The target is lysozyme from Ophiocordyceps australis.

Target sequence: MGTCAVLRRVLMSSFLSRLVAQDCIATATGSGVTINANEYGAIVSWAFNVGCPAARSSTLIRRLNRDESPQTVISEELPKWNKGNGKVLPGLVRRRRAEVELAEKPTSDPGLPAAGC

Starting minibinder sequence: DREEREREMRRKLRWLLRFMRRFAKSPEALERIAEEFFEELAEDPDEPITDEDLQWIAFMAVMRANNQ

Here is the predicted structure of the unmutated complex.
């Protein structure tokens, strides 16, 4: 079972469901944005954590929509999202790092456009 | 009270491991998922672990293990 199939099953599950975050990212990105399953999983995990309004208005999404490299965008933008109540939280630093590391794992499985999965 | 909270945590963890089995490609992948889950669970002593934290840990463990 490929990484794309696993991601879809996880995103559809009742416990690990990230359907709202998935819809958020898919609708916020333009039709020309192409990212693999690991990049998509990382971005969806981030969007779930920070909330759809923040994710849709982020520089991360803007840069993707300008056709910048997903690897560059993810590695540079995700680490900025490490604060709660104005303070850097060690737990968020670790979550963002882990999400970047996931995105960096190569895969031929698609994440966006959703039709490719 | 404390003993009851520990029992609740053990039940949640047992359920999560059973649940995550559904996403394992193989018995070896399931072992890796469990290892990743417990390694991540041990990493953050500074904050109480919320249900959302457990969900994130489980998600990452599944994704990491299935990228092999």
């Amino acid at each position: 079972m490929g990484t794309c199939a696993v991601l879809r099953r996880v995103l559809m599950s009742s416990f690990l469901s990230r359907l709202v975050a998935q819809d958020c990212i898919a609708t916020a990105t333009g039709s020309g944005v192409t990212i693999n399953a690991n990049e998509y999983g990382a971005i969806v995990s981030w969007a779930f954590n920070v909330g759809c309004p923040a994710a849709r208005s982020s520089t991360l999404i803007r840069r993707l929509n300008r056709d910048e490299s997903p690897q560059t965008v993810i590695s540079e933008e995700l680490p900025k999202w490490n604060k709660g109540n104005g303070k850097v939280l060690p737990g968020l630093v670790r979550r963002r790092r882990a999400e970047v590391e996931l995105a960096e794992k190569p895969t031929s499985d698609p994440g966006l456009p959703a039709a490719g999965c | 009270d404390r003993e009851e909270r520990e029992r609740e945590m053990r039940r949640k963890l047992r359920w999560l491991l059973r649940f995550m089995r559904r996403f394992a490609k193989s018995p070896e992948a399931l072992e890796r998922i469990a290892e990743e889950f417990f390694e991540e669970l041990a990493e953050d002593p500074d904050e109480p672990i919320t249900d959302e934290d457990l969900q994130w840990i489980a998600f990452m463990a599944v994704m990491r293990a299935n990228n092999q």

All structures and binding outcomes here are predicted from models of the target–binder complex, and none has been measured.

Round 1 makes the binder substitution F59L, and the modelled interaction gets weaker. In helix 3, F59 lies against target L7, V10, G41 and S45, whereas leucine reaches only S45. The smaller side chain probably cannot span this largely nonpolar patch. The starting design remains the parent, the best design so far and the basis of the next round.

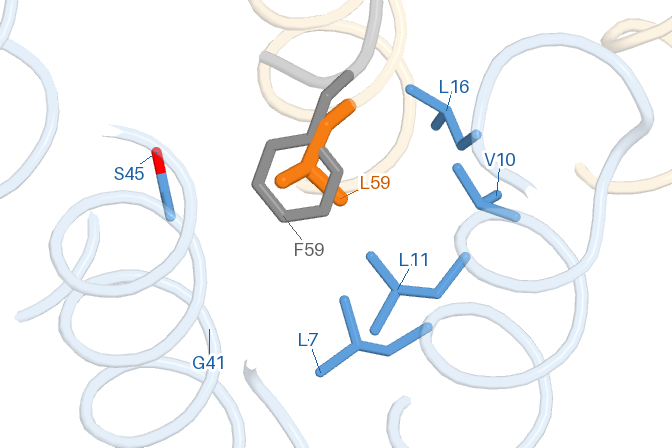
F59L beside target L7, V10, G41 and S45, with the old side chain in gray, the new one in orange and target residues in blue. Dashes in these pictures mark polar contacts in a single prediction; the text counts only contacts that most of the models share.

Round 2 combines L16F, A58F and M60V, and scores far below the parent. Binder L16, in helix 1, had touched target F15. In helix 3, M60 had covered target A98 and L102, while A58 had no stable contact. The variant cannot be placed reliably on the target, and no single substitution can be blamed. All are dropped.

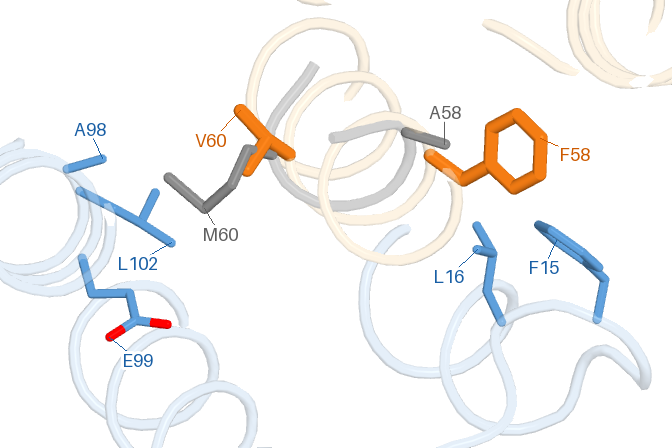
M60V and A58F laid onto the parent's pose, near target F15, L16, A98 and L102.

Round 3 tries R22Q in helix 1, which is predicted to be highly advantageous. The arginine had a backbone hydrogen bond with target R9. Glutamine only grazes that residue, and binder K25 gains a hydrogen bond to target T3. Removing a positive charge beside a target arginine may relieve repulsion. This variant becomes the parent.

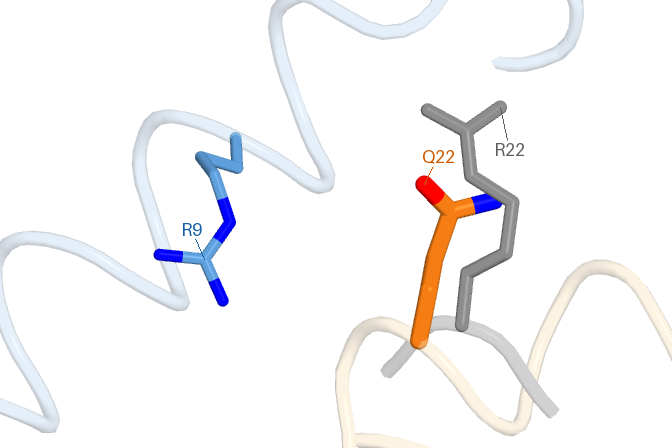
R22Q beside target R9.

In round 4, N67E at the end of helix 3 makes the modelled interaction much weaker. Glutamate still rests against target K105 but loses the hydrogen bond to target N38. Asparagine can both donate and accept hydrogen bonds, so its neutral amide may suit this site better than a carboxylate, even with a lysine nearby. N67 stays.

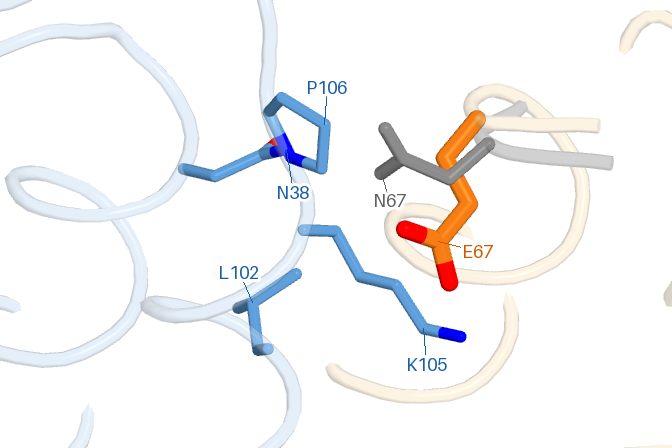
N67E with target N38, L102, K105 and P106.

Round 5 tests M60Y, which is predicted to be severely damaging. The methionine had nestled against target A98 and L102, and with tyrosine there is no dependable bound arrangement. A rigid ring with a polar tip probably fits poorly where a flexible, nonpolar chain sat. The parent is unchanged.

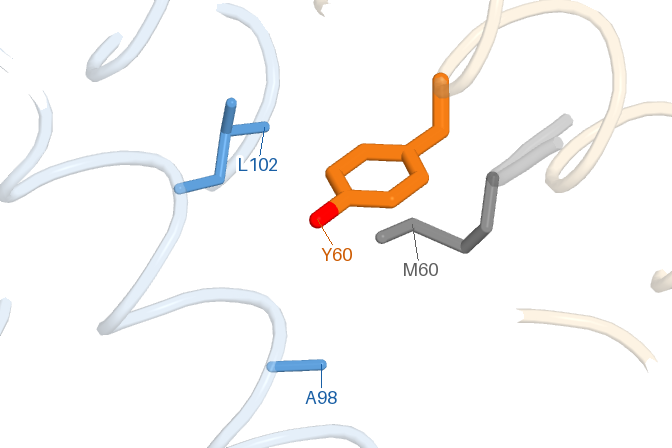
M60Y near target A98 and L102.

Round 6 introduces Q55F in helix 3 and scores below the parent. Glutamine hydrogen-bonds to the backbone of target F15 and contacts both F15 and its neighbor L16. Phenylalanine retains only the packing against F15. An aromatic ring apparently cannot make up for what the polar side chain provides beside this target loop, and Q55 is kept.

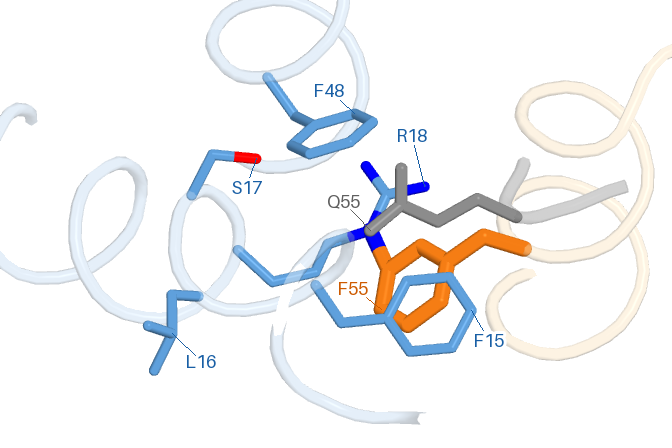
Q55F with target F15, L16 and F48.

In round 7, binder L16I is predicted to be advantageous. Leucine had touched target F15, but isoleucine has no lasting contact, and binder W15 and F19 also lose touch with F15. Elsewhere, binder F37, L41 and E47 settle against target A98, R94 and L89, respectively. The benefit may come from this redistribution of packing, since the local contacts do not explain it. L16I joins the parent.

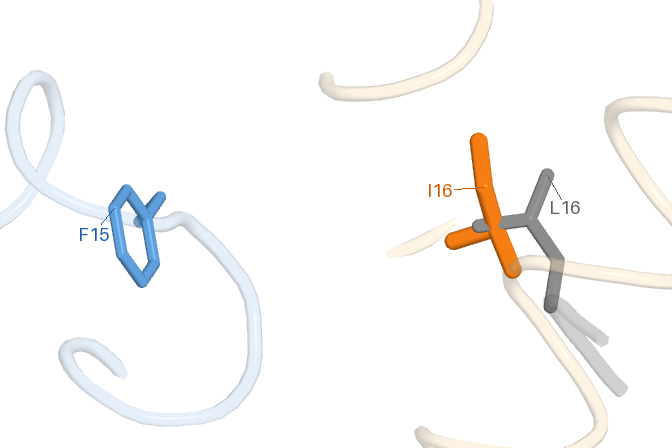
Binder L16I near target F15.

Round 8 places D44F in the loop after helix 2 and scores about level with the parent. Aspartate had only brushed target P90, and phenylalanine makes similarly faint contact with target G91, R94 and R95. The binder shifts, regaining helix 1 packing on target F15 but giving up the packing of its own F37, L41 and E47. These changes may cancel out, and the variant is not adopted.

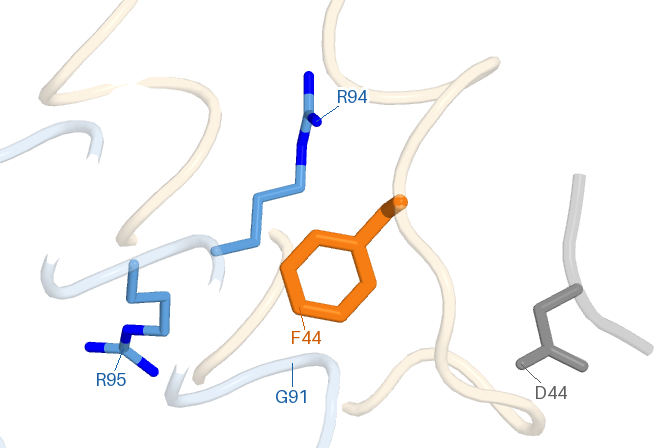
D44F near target G91, R94 and R95, with the old binder laid onto the new pose.

Round 9 brings together F19Y, D44Q and E47P, a set predicted to be tolerated, with no clear gain. In helix 1, Y19 packs against and hydrogen-bonds to target S13, where F19 had no stable partner. Q44 just reaches target R94. In the same binder loop, proline gives up E47's contact with target L89 and its hydrogen bond to the G91 backbone. The pose moves, and gains plausibly offset losses. The parent stands.

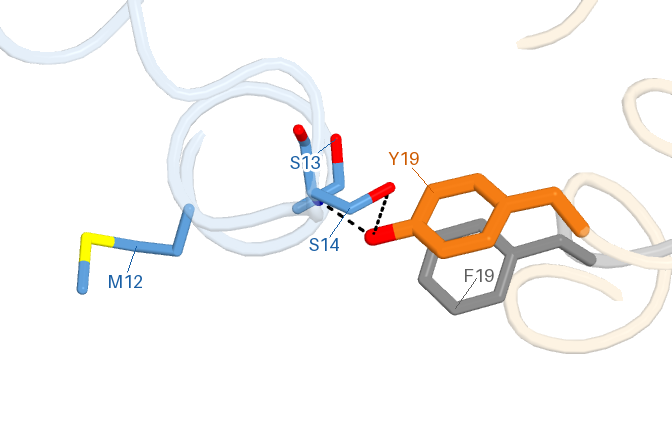
F19Y with target M12, S13 and S14.

With E43D, E47K and F59L in round 10, the modelled interaction gets far weaker. In the parent, helix 2 residue E43 forms a salt bridge with target R94, E47 holds target L89 and G91, and F59 covers target V10, R18, G41 and S45. No credible pose emerges for the variant. F59L was unfavorable in round 1 and may contribute, but the effects cannot be separated. None is kept.

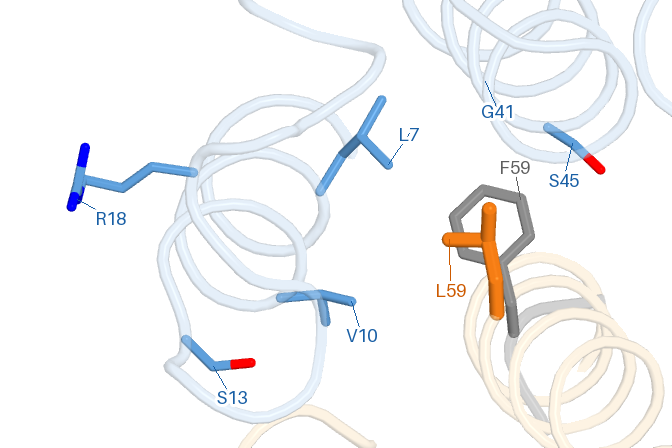
F59L among target V10, R18, G41 and S45.

Round 11 makes F23H in helix 1, which is predicted to be damaging. Phenylalanine only skims target R9 and S13, while histidine packs against target V10 and hydrogen-bonds to S13. Farther away, however, binder L41 and E43 lose target R94, and E47 loses its packing on target L89. Those losses may outweigh the local gain, so F23 remains.

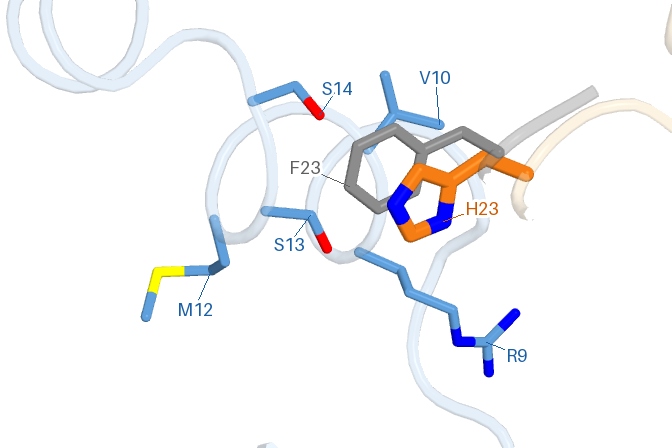
F23H with target R9, V10 and S13.

Round 12, W56D in helix 3, scores far below the parent. Tryptophan hydrogen-bonds to target S45 and E99 while lying against target R95 and A98. With aspartate, the model finds no reliable placement for the binder. The short acid likely forfeits the ring's broad packing and brings a negative charge toward E99. W56 is retained.

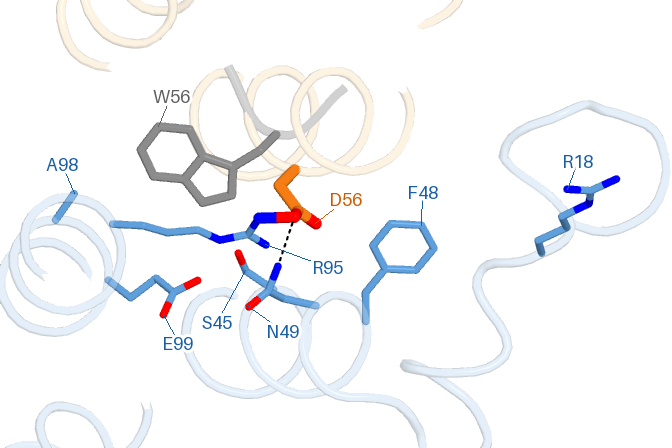
W56D among target S45, R95, A98 and E99.

Round 13 combines F19A, E52K and R64A, and is predicted to be very damaging. Binder position 19 has no lasting contact before or after. In helix 3, K52 still touches target F48 but loses the salt bridge to target R95, and A64 loses the arginine's salt bridge to target E101 and its packing on K105. Broken charge pairing is a likely cause, though neither change is isolated. The set is discarded.

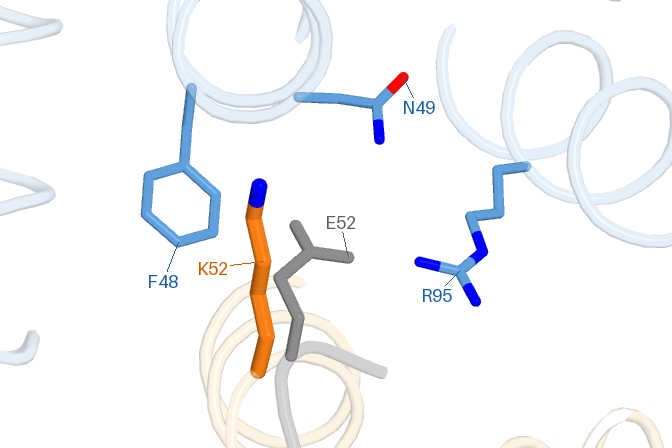
E52K with target F48, N49 and R95.

In round 14, M9Q, F19E and D44F together make the modelled interaction stronger. Binder position 9, in helix 1, has no stable target contact with either side chain. E19 adds a hydrogen bond to target S14, and F44 now lies against target P90, G91 and R94, where aspartate only grazed P90. Binder L41 and E47 extend their packing to G91 and P90, respectively. D44F alone was neutral on this parent, so the gain seems to need at least one of the other substitutions. All three pass into the new parent.

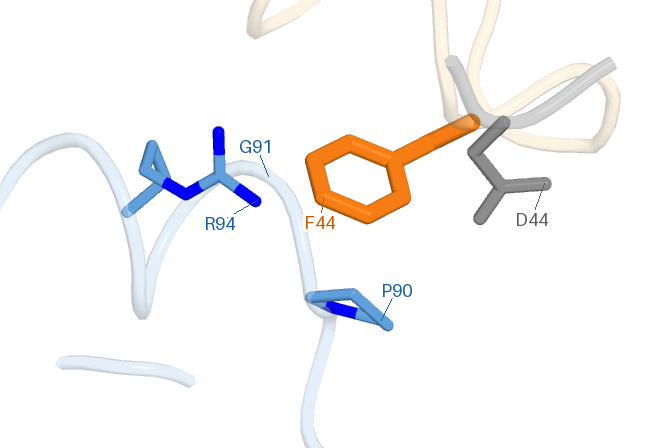
D44F with target P90, G91 and R94.

Round 15 applies M20I, W56K and M60Y, and scores far below the parent. Binder M20, in helix 1, had contacted target V10 and F15, W56 had bonded to target S45 and E99, and M60 had covered target A98, E99 and L102. The variant has no trustworthy pose. M60Y alone had that effect in round 5, so little can be learned about the other two. The parent carries on.

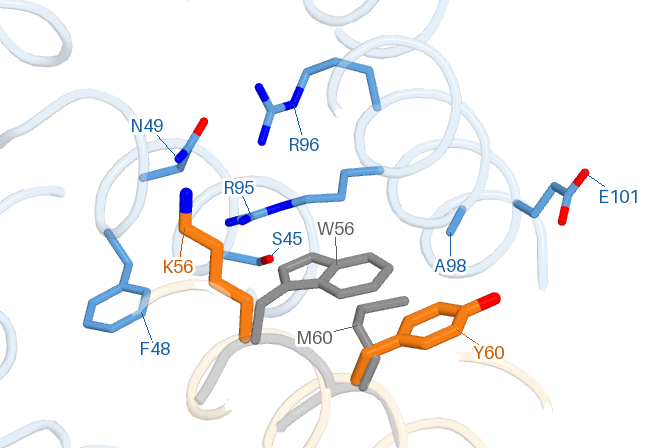
M60Y and W56K laid onto the parent's pose, near target S45, R95, A98 and E101.

Round 16 shortens a side chain with E52D, which is predicted to be tolerated. Aspartate keeps the salt bridge to target R95 but loses the packing on target F48 and the hydrogen bond to N49. Alongside round 13, this suggests that charge matters more than length here. With no clear gain, E52 stays.

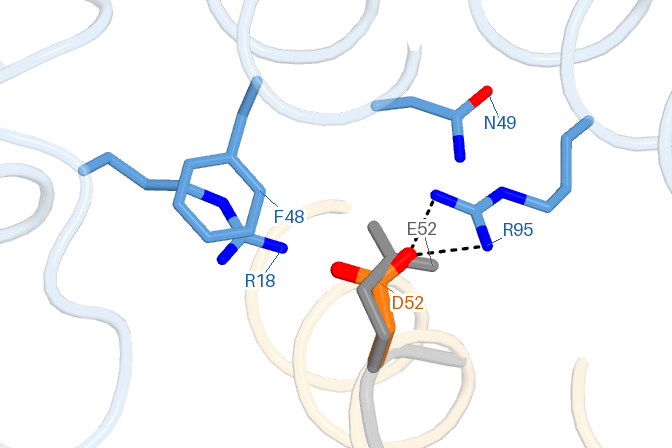
E52D with target F48, N49 and R95.

Round 17 joins L41A, E47K and M60F, and the modelled interaction gets much weaker. Binder L41, in helix 2, had rested on target G91 and R94, E47 on target L89 and P90 with a hydrogen bond to the G91 backbone, and M60 on target A98, E99 and L102. No convincing complex is found. A lysine near target R94 and R95 may be repelled, but E47K has only been tried in combination. None of these is carried forward.

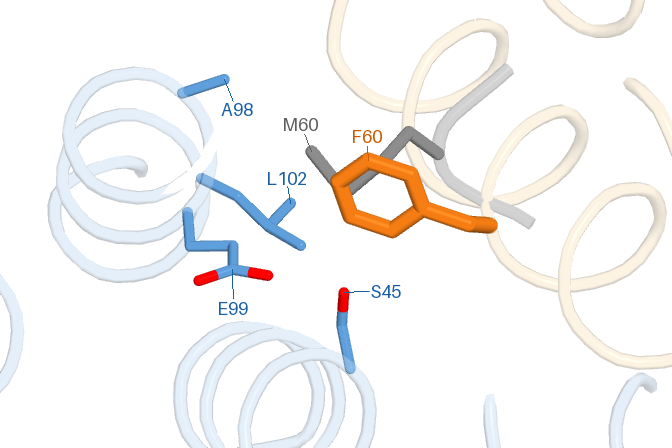
M60F near target S45, A98, E99 and L102.

Round 18 tests M60F alone, and it scores below the parent. Phenylalanine touches the same target residues as methionine, A98, E99 and L102, but binder W56 loses A98, and E52 loses its packing on target F48 and its salt bridge to R95. The ring may nudge helix 3 out of its fit. Because a pose survives here, the greater loss in round 17 probably involves L41A, E47K or both. M60 is kept.

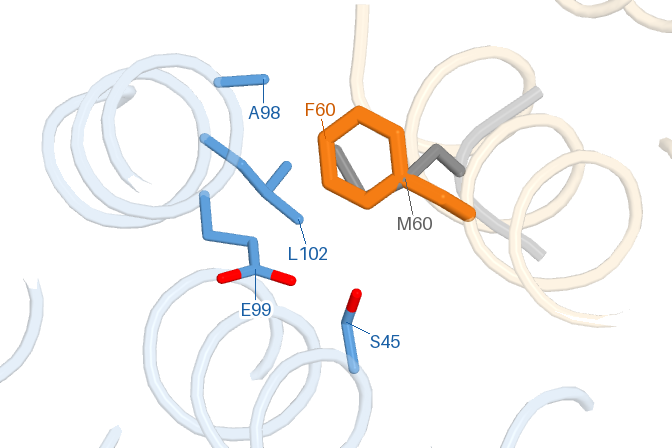
M60F with target S45, A98, E99 and L102.

In round 19, Q55D leaves the modelled interaction essentially unchanged. Aspartate gives up glutamine's packing on target F15 and its hydrogen bond to that backbone, and touches target L16 instead. The bond therefore seems dispensable, and the cost of Q55F may owe more to bulk or lost polarity. The parent is retained.

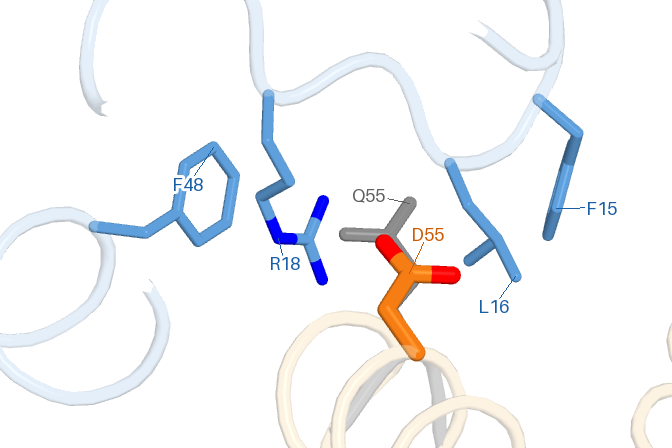
Q55D with target F15, L16, R18 and F48.

The best design overall comes from round 14. It carries M9Q, L16I, F19E, R22Q and D44F, and its predicted binding is far better than that of the starting design, with a confidently modelled interface.

Final sequence: DREEREREQRRKLRWILREMRQFAKSPEALERIAEEFFEELAEFPDEPITDEDLQWIAFMAVMRANNQ

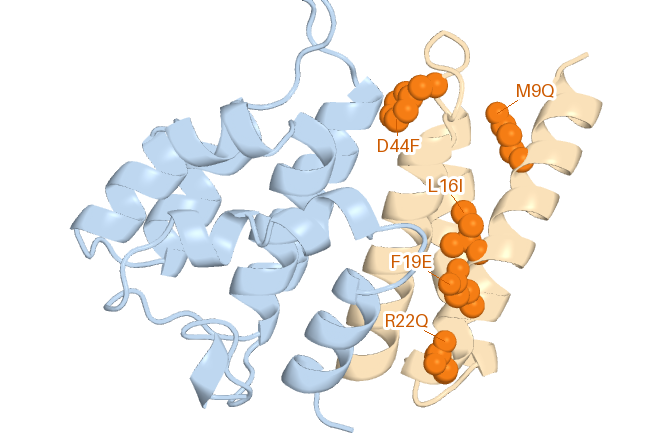
The whole final complex, with the target in pale blue, the binder in pale orange and side chains that differ from the start as orange spheres.

The predictions favor a binder whose helix 3 carries the core of the interface. That means tryptophan at 56 to pack and hydrogen-bond among target S45, R95, A98 and E99, phenylalanine at 59 over target V10, G41 and S45, and flexible methionine at 60 against target A98 and L102. Around that core, they favor an acid at binder 52 facing target R95, a polar residue at 55, and asparagine at 67 for target N38.

In helix 1, the models prefer neutral glutamine to arginine at 22 beside target R9, isoleucine at 16 and phenylalanine at 23. Binder E19 and F44 are favored as part of a set with Q9. In helix 2 and the following loop, binder E40 and E43 pair with target R94, while L41, F44 and E47 cover target L89, P90, G91 and R94.

The predictions argue against shrinking binder 56 or 59, placing aromatic rings at 55 or 60, and putting glutamate at 67. Lysine at 47 or 52 also looks unfavorable, although that evidence comes only from combined substitutions.